Interviewer: The surface this nanobody covers, on a YmaF-like protein from Eubacteriales, is a patch of strands and adjoining loops.

The target sequence is MGYRDRGYYPRPYPEEQRHVHEIQGSVKTAGAHPHEHRFCTVSGEAIPYGSNDHVHDVIFRTDYHGEHYHEFKGKTGCMVRVGDRHVHYLESITSIDDGHKHRFECATLIENPTGEGHY

The starting nanobody, numbered sequentially along its chain, is QVQLVESGGGLVQVGGSLRLSCVVSGSIDGYYIMGWYRQAPGKRREMVADIFSNGDADYAGSVKGRFTISRDNAKKTSYLQMNNVKPEDTGVYYCRLWYNSTYWGQGTQVTVSS

What does that surface offer?

Designer: Aromatic and aliphatic side chains such as Tyr49, Tyr89 and Ile93, alongside charged Glu91, Lys101 and Arg103. Every structure and binding effect here is computed, not measured.

Interviewer: Hypothetically, would Tyr31Leu+Asn54Asp make the nanobody a worse binder or a better one?

Designer: Worse, by prediction. In CDR1, Tyr31 rests against target Tyr49 and Lys75 through Gly77, while Asn54 in CDR2 hydrogen-bonds to the target's Lys73 backbone. The mutant has no reliable pose. Aspartate cannot donate a hydrogen bond as asparagine can, which may contribute.

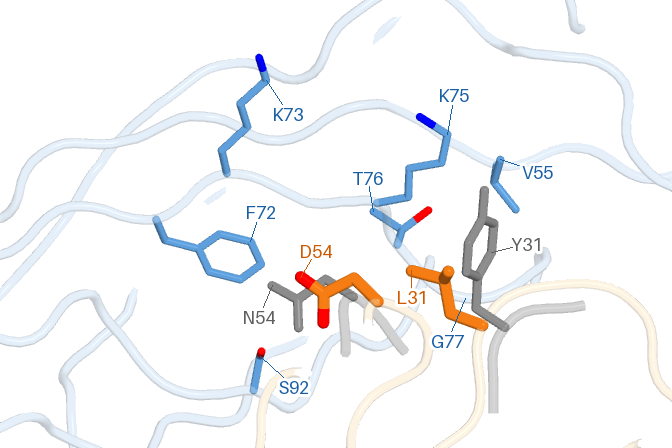
Tyr31Leu+Asn54Asp is overlaid on the earlier pose near target Lys73 and Lys75, with old side chains gray, new ones orange and target residues blue. These views use one predicted model apiece and draw its polar contacts as dashes; the discussion ignores those that don't recur across predictions.

Interviewer: True or false: Asp29Tyr+Phe52Leu would favor binding.

Designer: False; it is predicted to disfavor binding. Asp29 only grazes the target, but Phe52 in CDR2 lies across target Glu91, Ser92 and Ile93. Leucine may cover that strand less well, though the mutant's placement is too uncertain to tell.

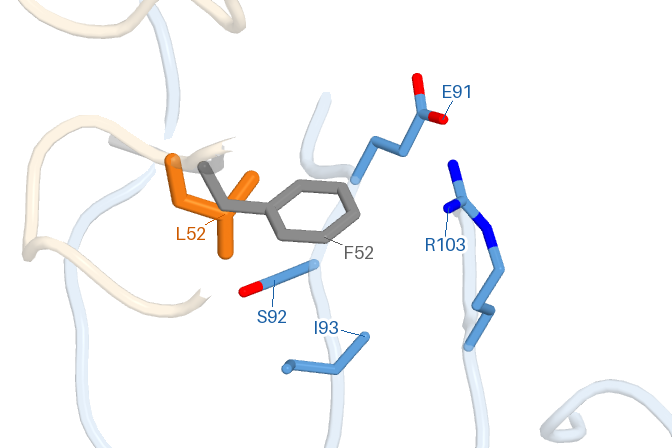
Phe52Leu is overlaid on the earlier pose beside target Glu91, Ser92 and Ile93.

Interviewer: Is Tyr31Gln+Asn54Tyr likely to hurt the interaction?

Designer: Yes, it likely does. Glutamine removes the ring lying against target Tyr49, and tyrosine replaces the small amide that reaches the target's Lys73 backbone. No dependable arrangement emerges, and either substitution could be responsible.

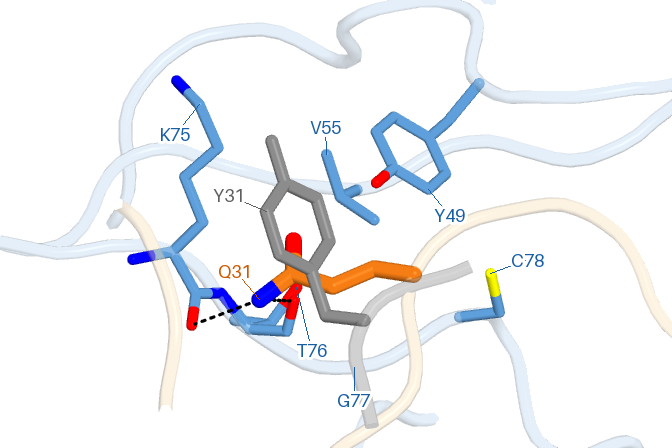
Tyr31Gln appears with target Tyr49 and Lys75 through Cys78.

Interviewer: Which direction does binding move with Phe52Trp+Asn100Ser?

Designer: Downward, in the model. Asn100 in CDR3 has no lasting target contact, so suspicion falls on the larger ring over target Glu91 through Ile93. Without a trustworthy pose, that remains a guess.

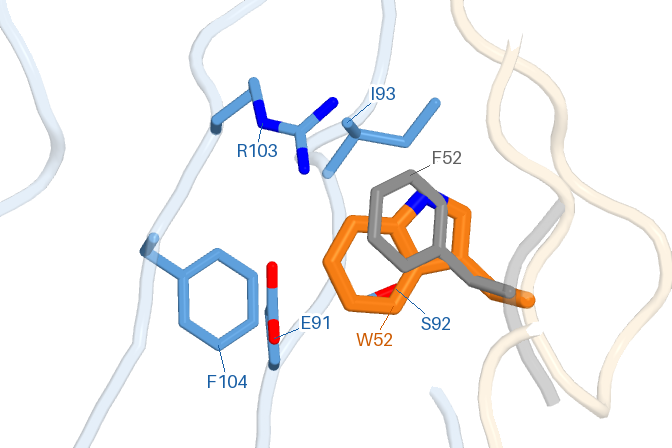
Phe52Trp is overlaid on the earlier pose near target Ile93 and Arg103.

Interviewer: What verdict would you give Asp29Ser+Asp56Val?

Designer: Unfavorable; predicted binding goes down. Asp29 brushes target Tyr49, and Asp56 leans on target Ile93. Valine might seem a natural partner for isoleucine, yet the mutant finds no convincing position. The contacts don't explain this.

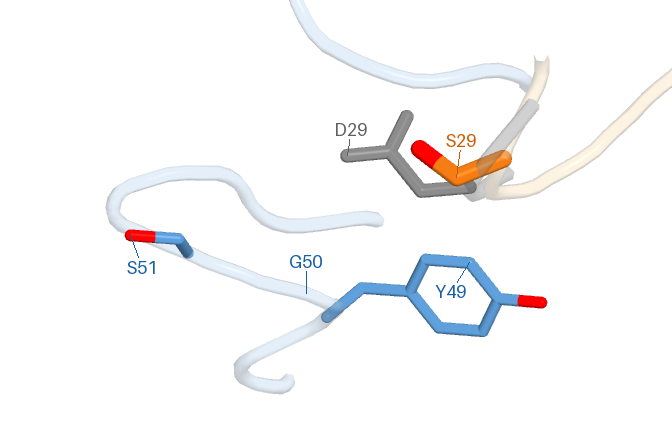
Asp29Ser appears with target Tyr49, Gly50 and Ser51.

Interviewer: Is binding enhanced by Asp58Ser+Arg96Pro?

Designer: No, it is expected to diminish. Asp58 in CDR2 forms salt bridges with target Lys101 and Arg103, and Arg96 in CDR3 pairs with target Glu91. Removing those charges, and adding a backbone-restricting proline, may explain why the complex becomes uncertain.

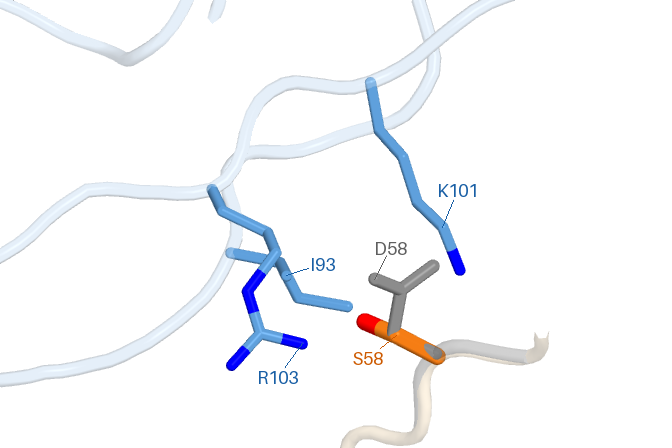
Asp58Ser is overlaid on the earlier pose beside target Ile93, Lys101 and Arg103.

Interviewer: Would Tyr31Leu+Asp58Thr make binding worse or better?

Designer: Worse, as modeled, with no clear pose. Leucine takes away the aromatic contact with target Tyr49, and neutral threonine cannot form salt bridges with target Lys101 and Arg103. Either loss could matter.

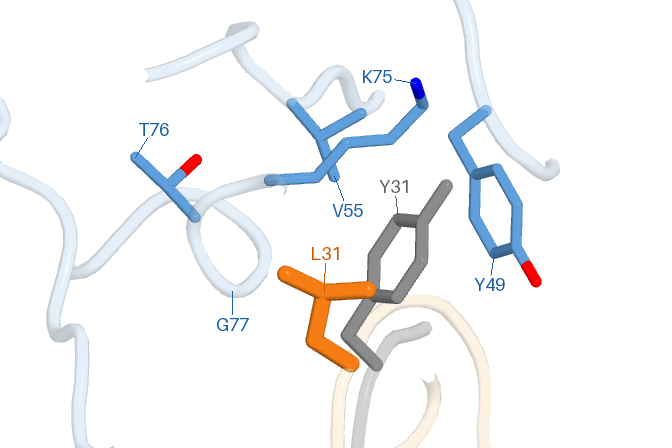
Tyr31Leu is overlaid on the earlier pose near target Tyr49 and Lys75 through Gly77.

Interviewer: True or false: Asp50Trp+Trp98Met would favor binding.

Designer: False; computed binding declines. Asp50 in CDR2 pairs with target Arg103, and Trp98 in CDR3 rests on target Tyr89. The mutant lacks a credible pose, perhaps because a bulky neutral ring replaces the arginine's charge partner.

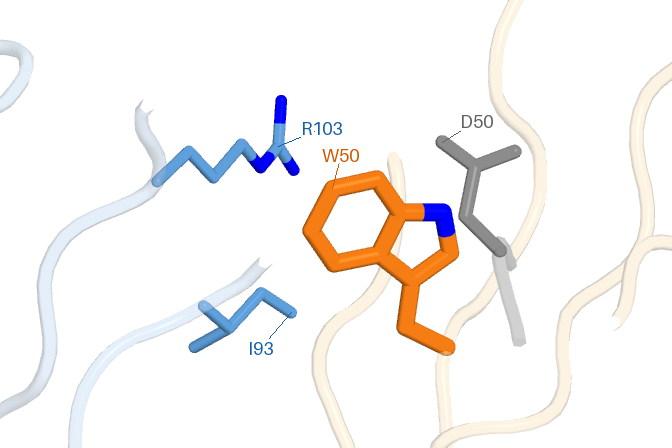
Asp50Trp appears with target Ile93 and Arg103.

Interviewer: Is Gly30Pro+Ser53Lys likely to hurt?

Designer: Yes, it probably hurts. Gly30 skims target Tyr49 and Cys78, and Ser53 skims target Lys75. Proline could distort CDR1, and the new lysine could repel the target's, but the mutant isn't placed reliably enough to say.

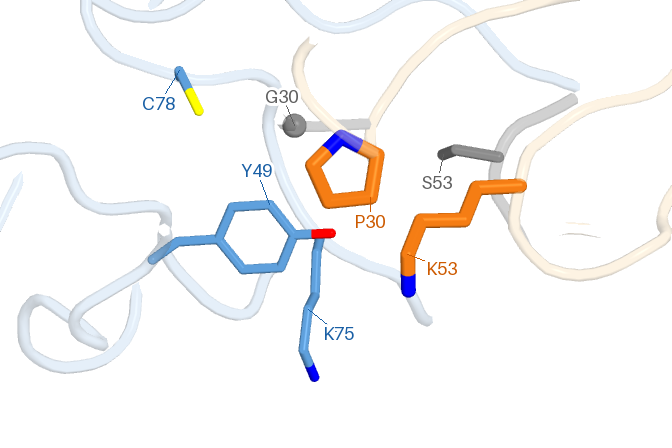
Gly30Pro+Ser53Lys is overlaid on the earlier pose near target Tyr49, Lys75 and Cys78.

Interviewer: Which way does binding go with Ile33Leu+Asp58Leu?

Designer: Downward, by prediction, and the pose is unresolved. Ile33 in CDR1 sits against target Glu91, and leucine changes its shape. Position 58 again loses its charge beside target Lys101 and Arg103, a plausible common cause, though never tested alone.

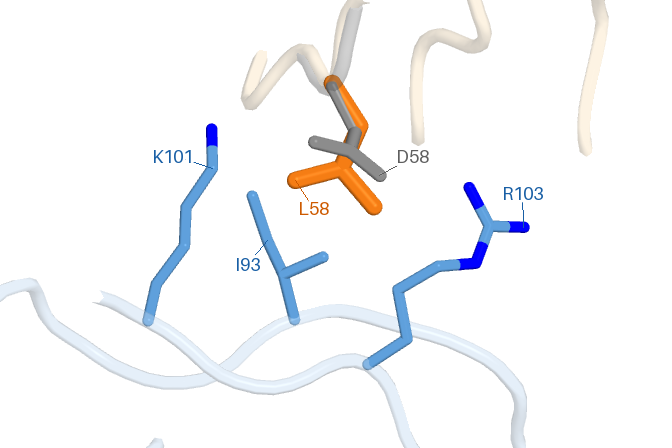
Asp58Leu is overlaid on the earlier pose beside target Ile93, Lys101 and Arg103.

Interviewer: What is your verdict on Phe52Trp+Trp98Phe?

Designer: Unfavorable; modeled binding falls. The ring over target Ile93 grows while the ring against target Tyr89 shrinks. Both stay aromatic, yet the mutant has no believable placement, so the starting design remains the best design so far.

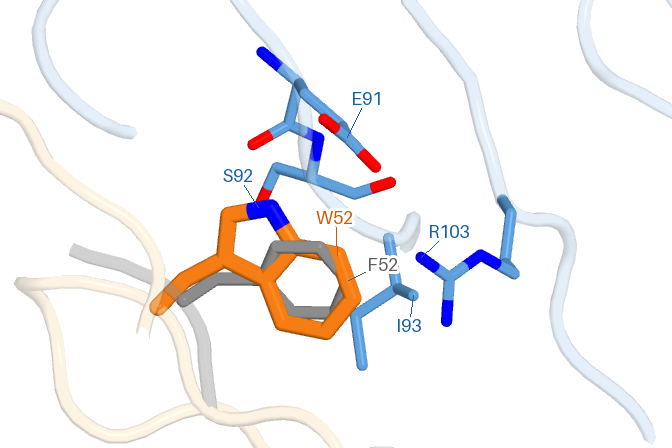
Phe52Trp is overlaid on the earlier pose beside target Glu91, Ser92 and Ile93.

Interviewer: Is binding enhanced by Gly30Phe+Trp98Phe?

Designer: Yes, greatly enhanced, in the prediction. Where glycine hardly reached the target, Phe30 nestles against its Tyr49, Val55, Gly77 and Cys78. Phe98 keeps the contact with target Tyr89, and the pose shifts. Covering that largely hydrophobic patch is a plausible reason, although neither substitution is isolated. Both carry forward in the best design so far.

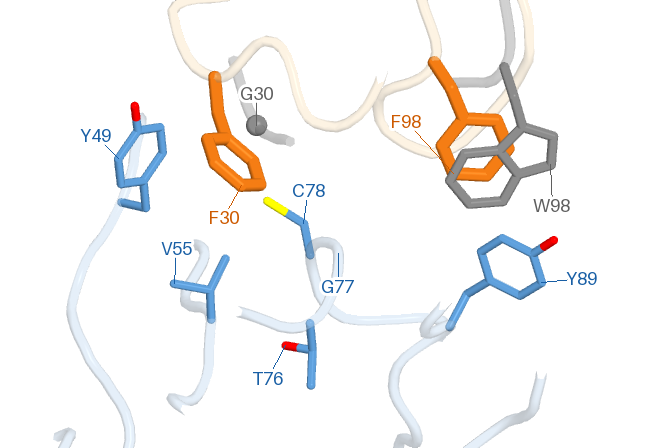
Gly30Phe+Trp98Phe appears with target Tyr49, Val55, Cys78 and Tyr89.

Interviewer: Against that design, would Ile33Arg+Phe52Tyr be worse or better?

Designer: Far worse, as computed. Both original residues contact target Glu91. Arginine might pair with it in principle, but no reliable pose supports that. A long charged chain and an added hydroxyl may fit this spot poorly.

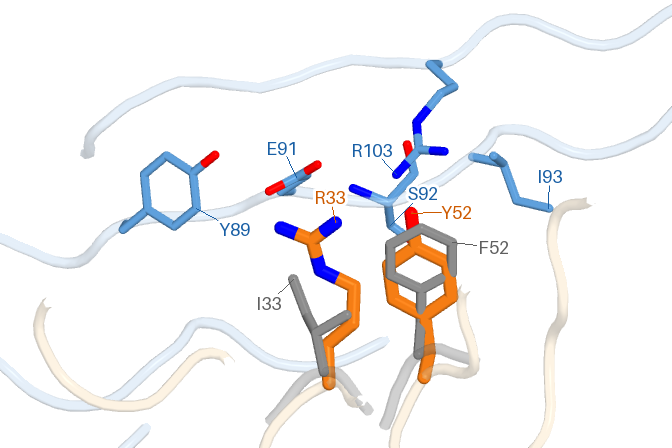
Ile33Arg+Phe52Tyr is overlaid on the earlier pose near target Tyr89, Glu91 and Ile93.

Interviewer: True or false: relative to the best design so far, Tyr59Asp+Phe98Val would favor binding.

Designer: True, by prediction. Position 59 in CDR2 has no persistent target contact before or after, and Val98 meets target Tyr89 as phenylalanine did. The contacts don't account for the gain, but position 98 apparently needs no ring. Both substitutions join the best design so far.

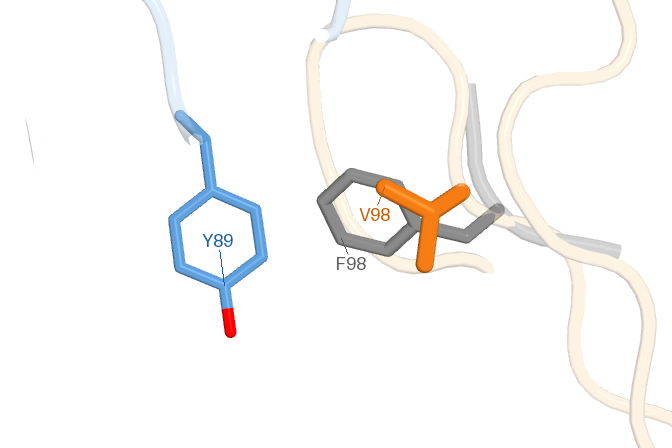
Phe98Val appears with target Tyr89.

Interviewer: Is Ile33Asp+Asp50Glu likely to hurt the interaction?

Designer: Yes, it likely hurts a great deal. Asp33 scarcely reaches target Glu91, which isoleucine pressed against, possibly because the acids repel. Glu50 keeps the salt bridge to target Arg103 and, like aspartate, sits near target Glu91. CDR1 also rearranges: Asp29 and Tyr31 gain contacts, but Phe30 loses target Val55 and Cys78, and Tyr32 loses its hydrogen bond to the target's Lys75 backbone.

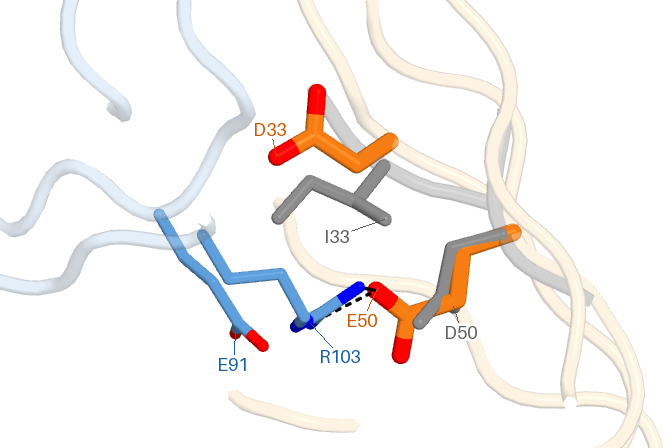
Ile33Asp+Asp50Glu appears with target Glu91 and Arg103.

Interviewer: Which direction does binding move with Phe52Val+Asp56Gly?

Designer: Sharply downward, in the model. Both original side chains lie against target Ile93. Shrinking one and removing the other plausibly leaves it uncovered, and the mutant cannot be placed with confidence.

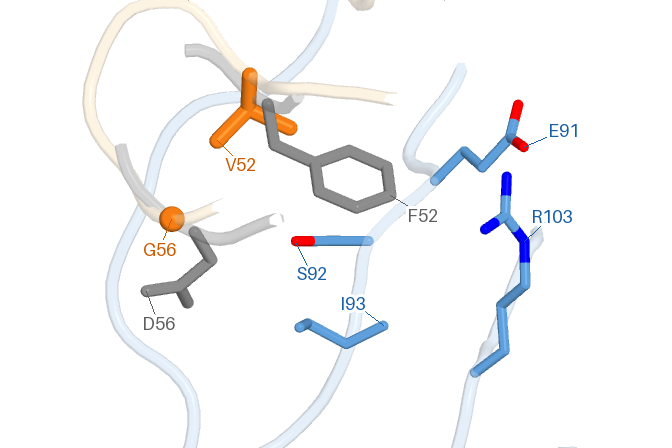
Phe52Val+Asp56Gly is overlaid on the earlier pose near target Ser92 and Ile93.

Interviewer: What verdict would you give Tyr32Glu+Phe52Trp?

Designer: Very unfavorable; predicted binding drops steeply. Tyr32 lies along target Lys75 through Gly77 and hydrogen-bonds to target Lys75 and Glu91, whereas Glu32 makes no lasting contact. Trp52 keeps phenylalanine's contacts and adds hydrogen bonds to target Ser92 and the Glu91 backbone, so tryptophan can fit. However, Phe30, Asn54 and Asp56 lose their contacts with target Cys78, Lys73 and Ile93, respectively. The losses seem to outweigh the new bonds.

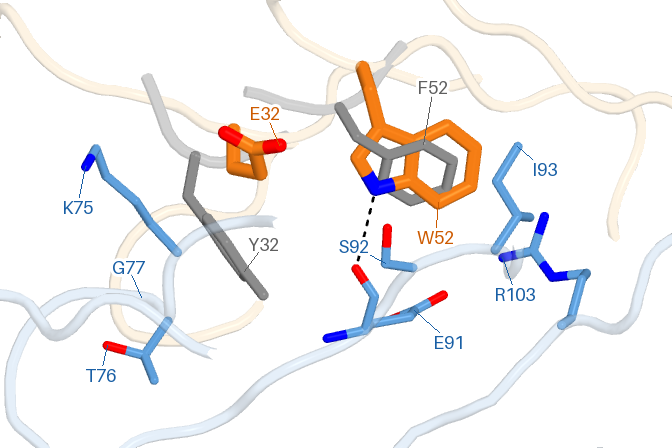
Tyr32Glu+Phe52Trp appears with target Lys75 through Gly77 and Glu91 through Ile93.

Interviewer: Is binding enhanced by Ala57Pro+Asn100Arg?

Designer: No, it is expected to diminish greatly. Where asparagine only grazed the target, Arg100 gains a salt bridge to target Asp53 and a hydrogen bond to the Met79 backbone. Asp29 also gains a bond, to target Tyr49. But Ala57's backbone hydrogen bond to target Lys101 disappears, perhaps because proline lacks an amide hydrogen. So do the bonds from Asn54 to target Lys73 and from Tyr99 to target Cys78.

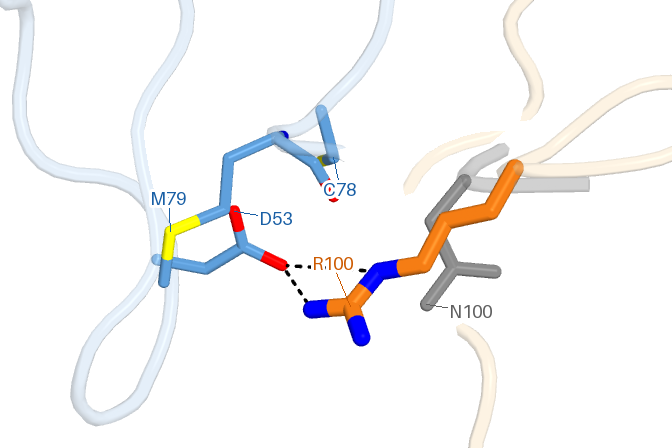
Asn100Arg appears with target Asp53, Cys78 and Met79.

Interviewer: Which design comes out best overall?

Designer: The one carrying Gly30Phe+Tyr59Asp+Trp98Val. It is predicted to bind far better than the start, with a confidently modeled interface.

Its sequence is QVQLVESGGGLVQVGGSLRLSCVVSGSIDFYYIMGWYRQAPGKRREMVADIFSNGDADDAGSVKGRFTISRDNAKKTSYLQMNNVKPEDTGVYYCRLVYNSTYWGQGTQVTVSS

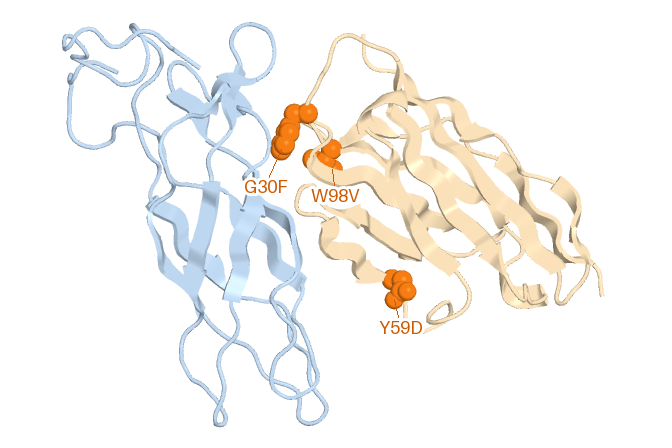
The whole final complex shows the target in pale blue, the binder in pale orange and side chains that differ from the start as orange spheres.

Interviewer: What does this target want from a binder?

Designer: The predictions favor a hydrophobic ring at binder position 30 against target Tyr49, Val55 and Cys78, tyrosine at 32 along target Lys75 through Gly77, isoleucine at 33 against target Glu91, and phenylalanine at 52 over target Glu91 through Ile93, with Asp56 alongside. Valine suffices at 98 against target Tyr89.

They also favor matched charges: binder Asp50 and Asp58 facing the target's Arg103 and Lys101, and binder Arg96 facing target Glu91. Hydrogen bonds complete the interface, from binder Asn54 to target Lys73, Ala57 to target Lys101, and Tyr99 to target Asp53 and Cys78.

They argue against removing those charges, putting charges at 32 or 33, adding proline at the interface, or trading established contacts for new polar bonds. Since every mutant combines substitutions, each single-position preference remains an inference.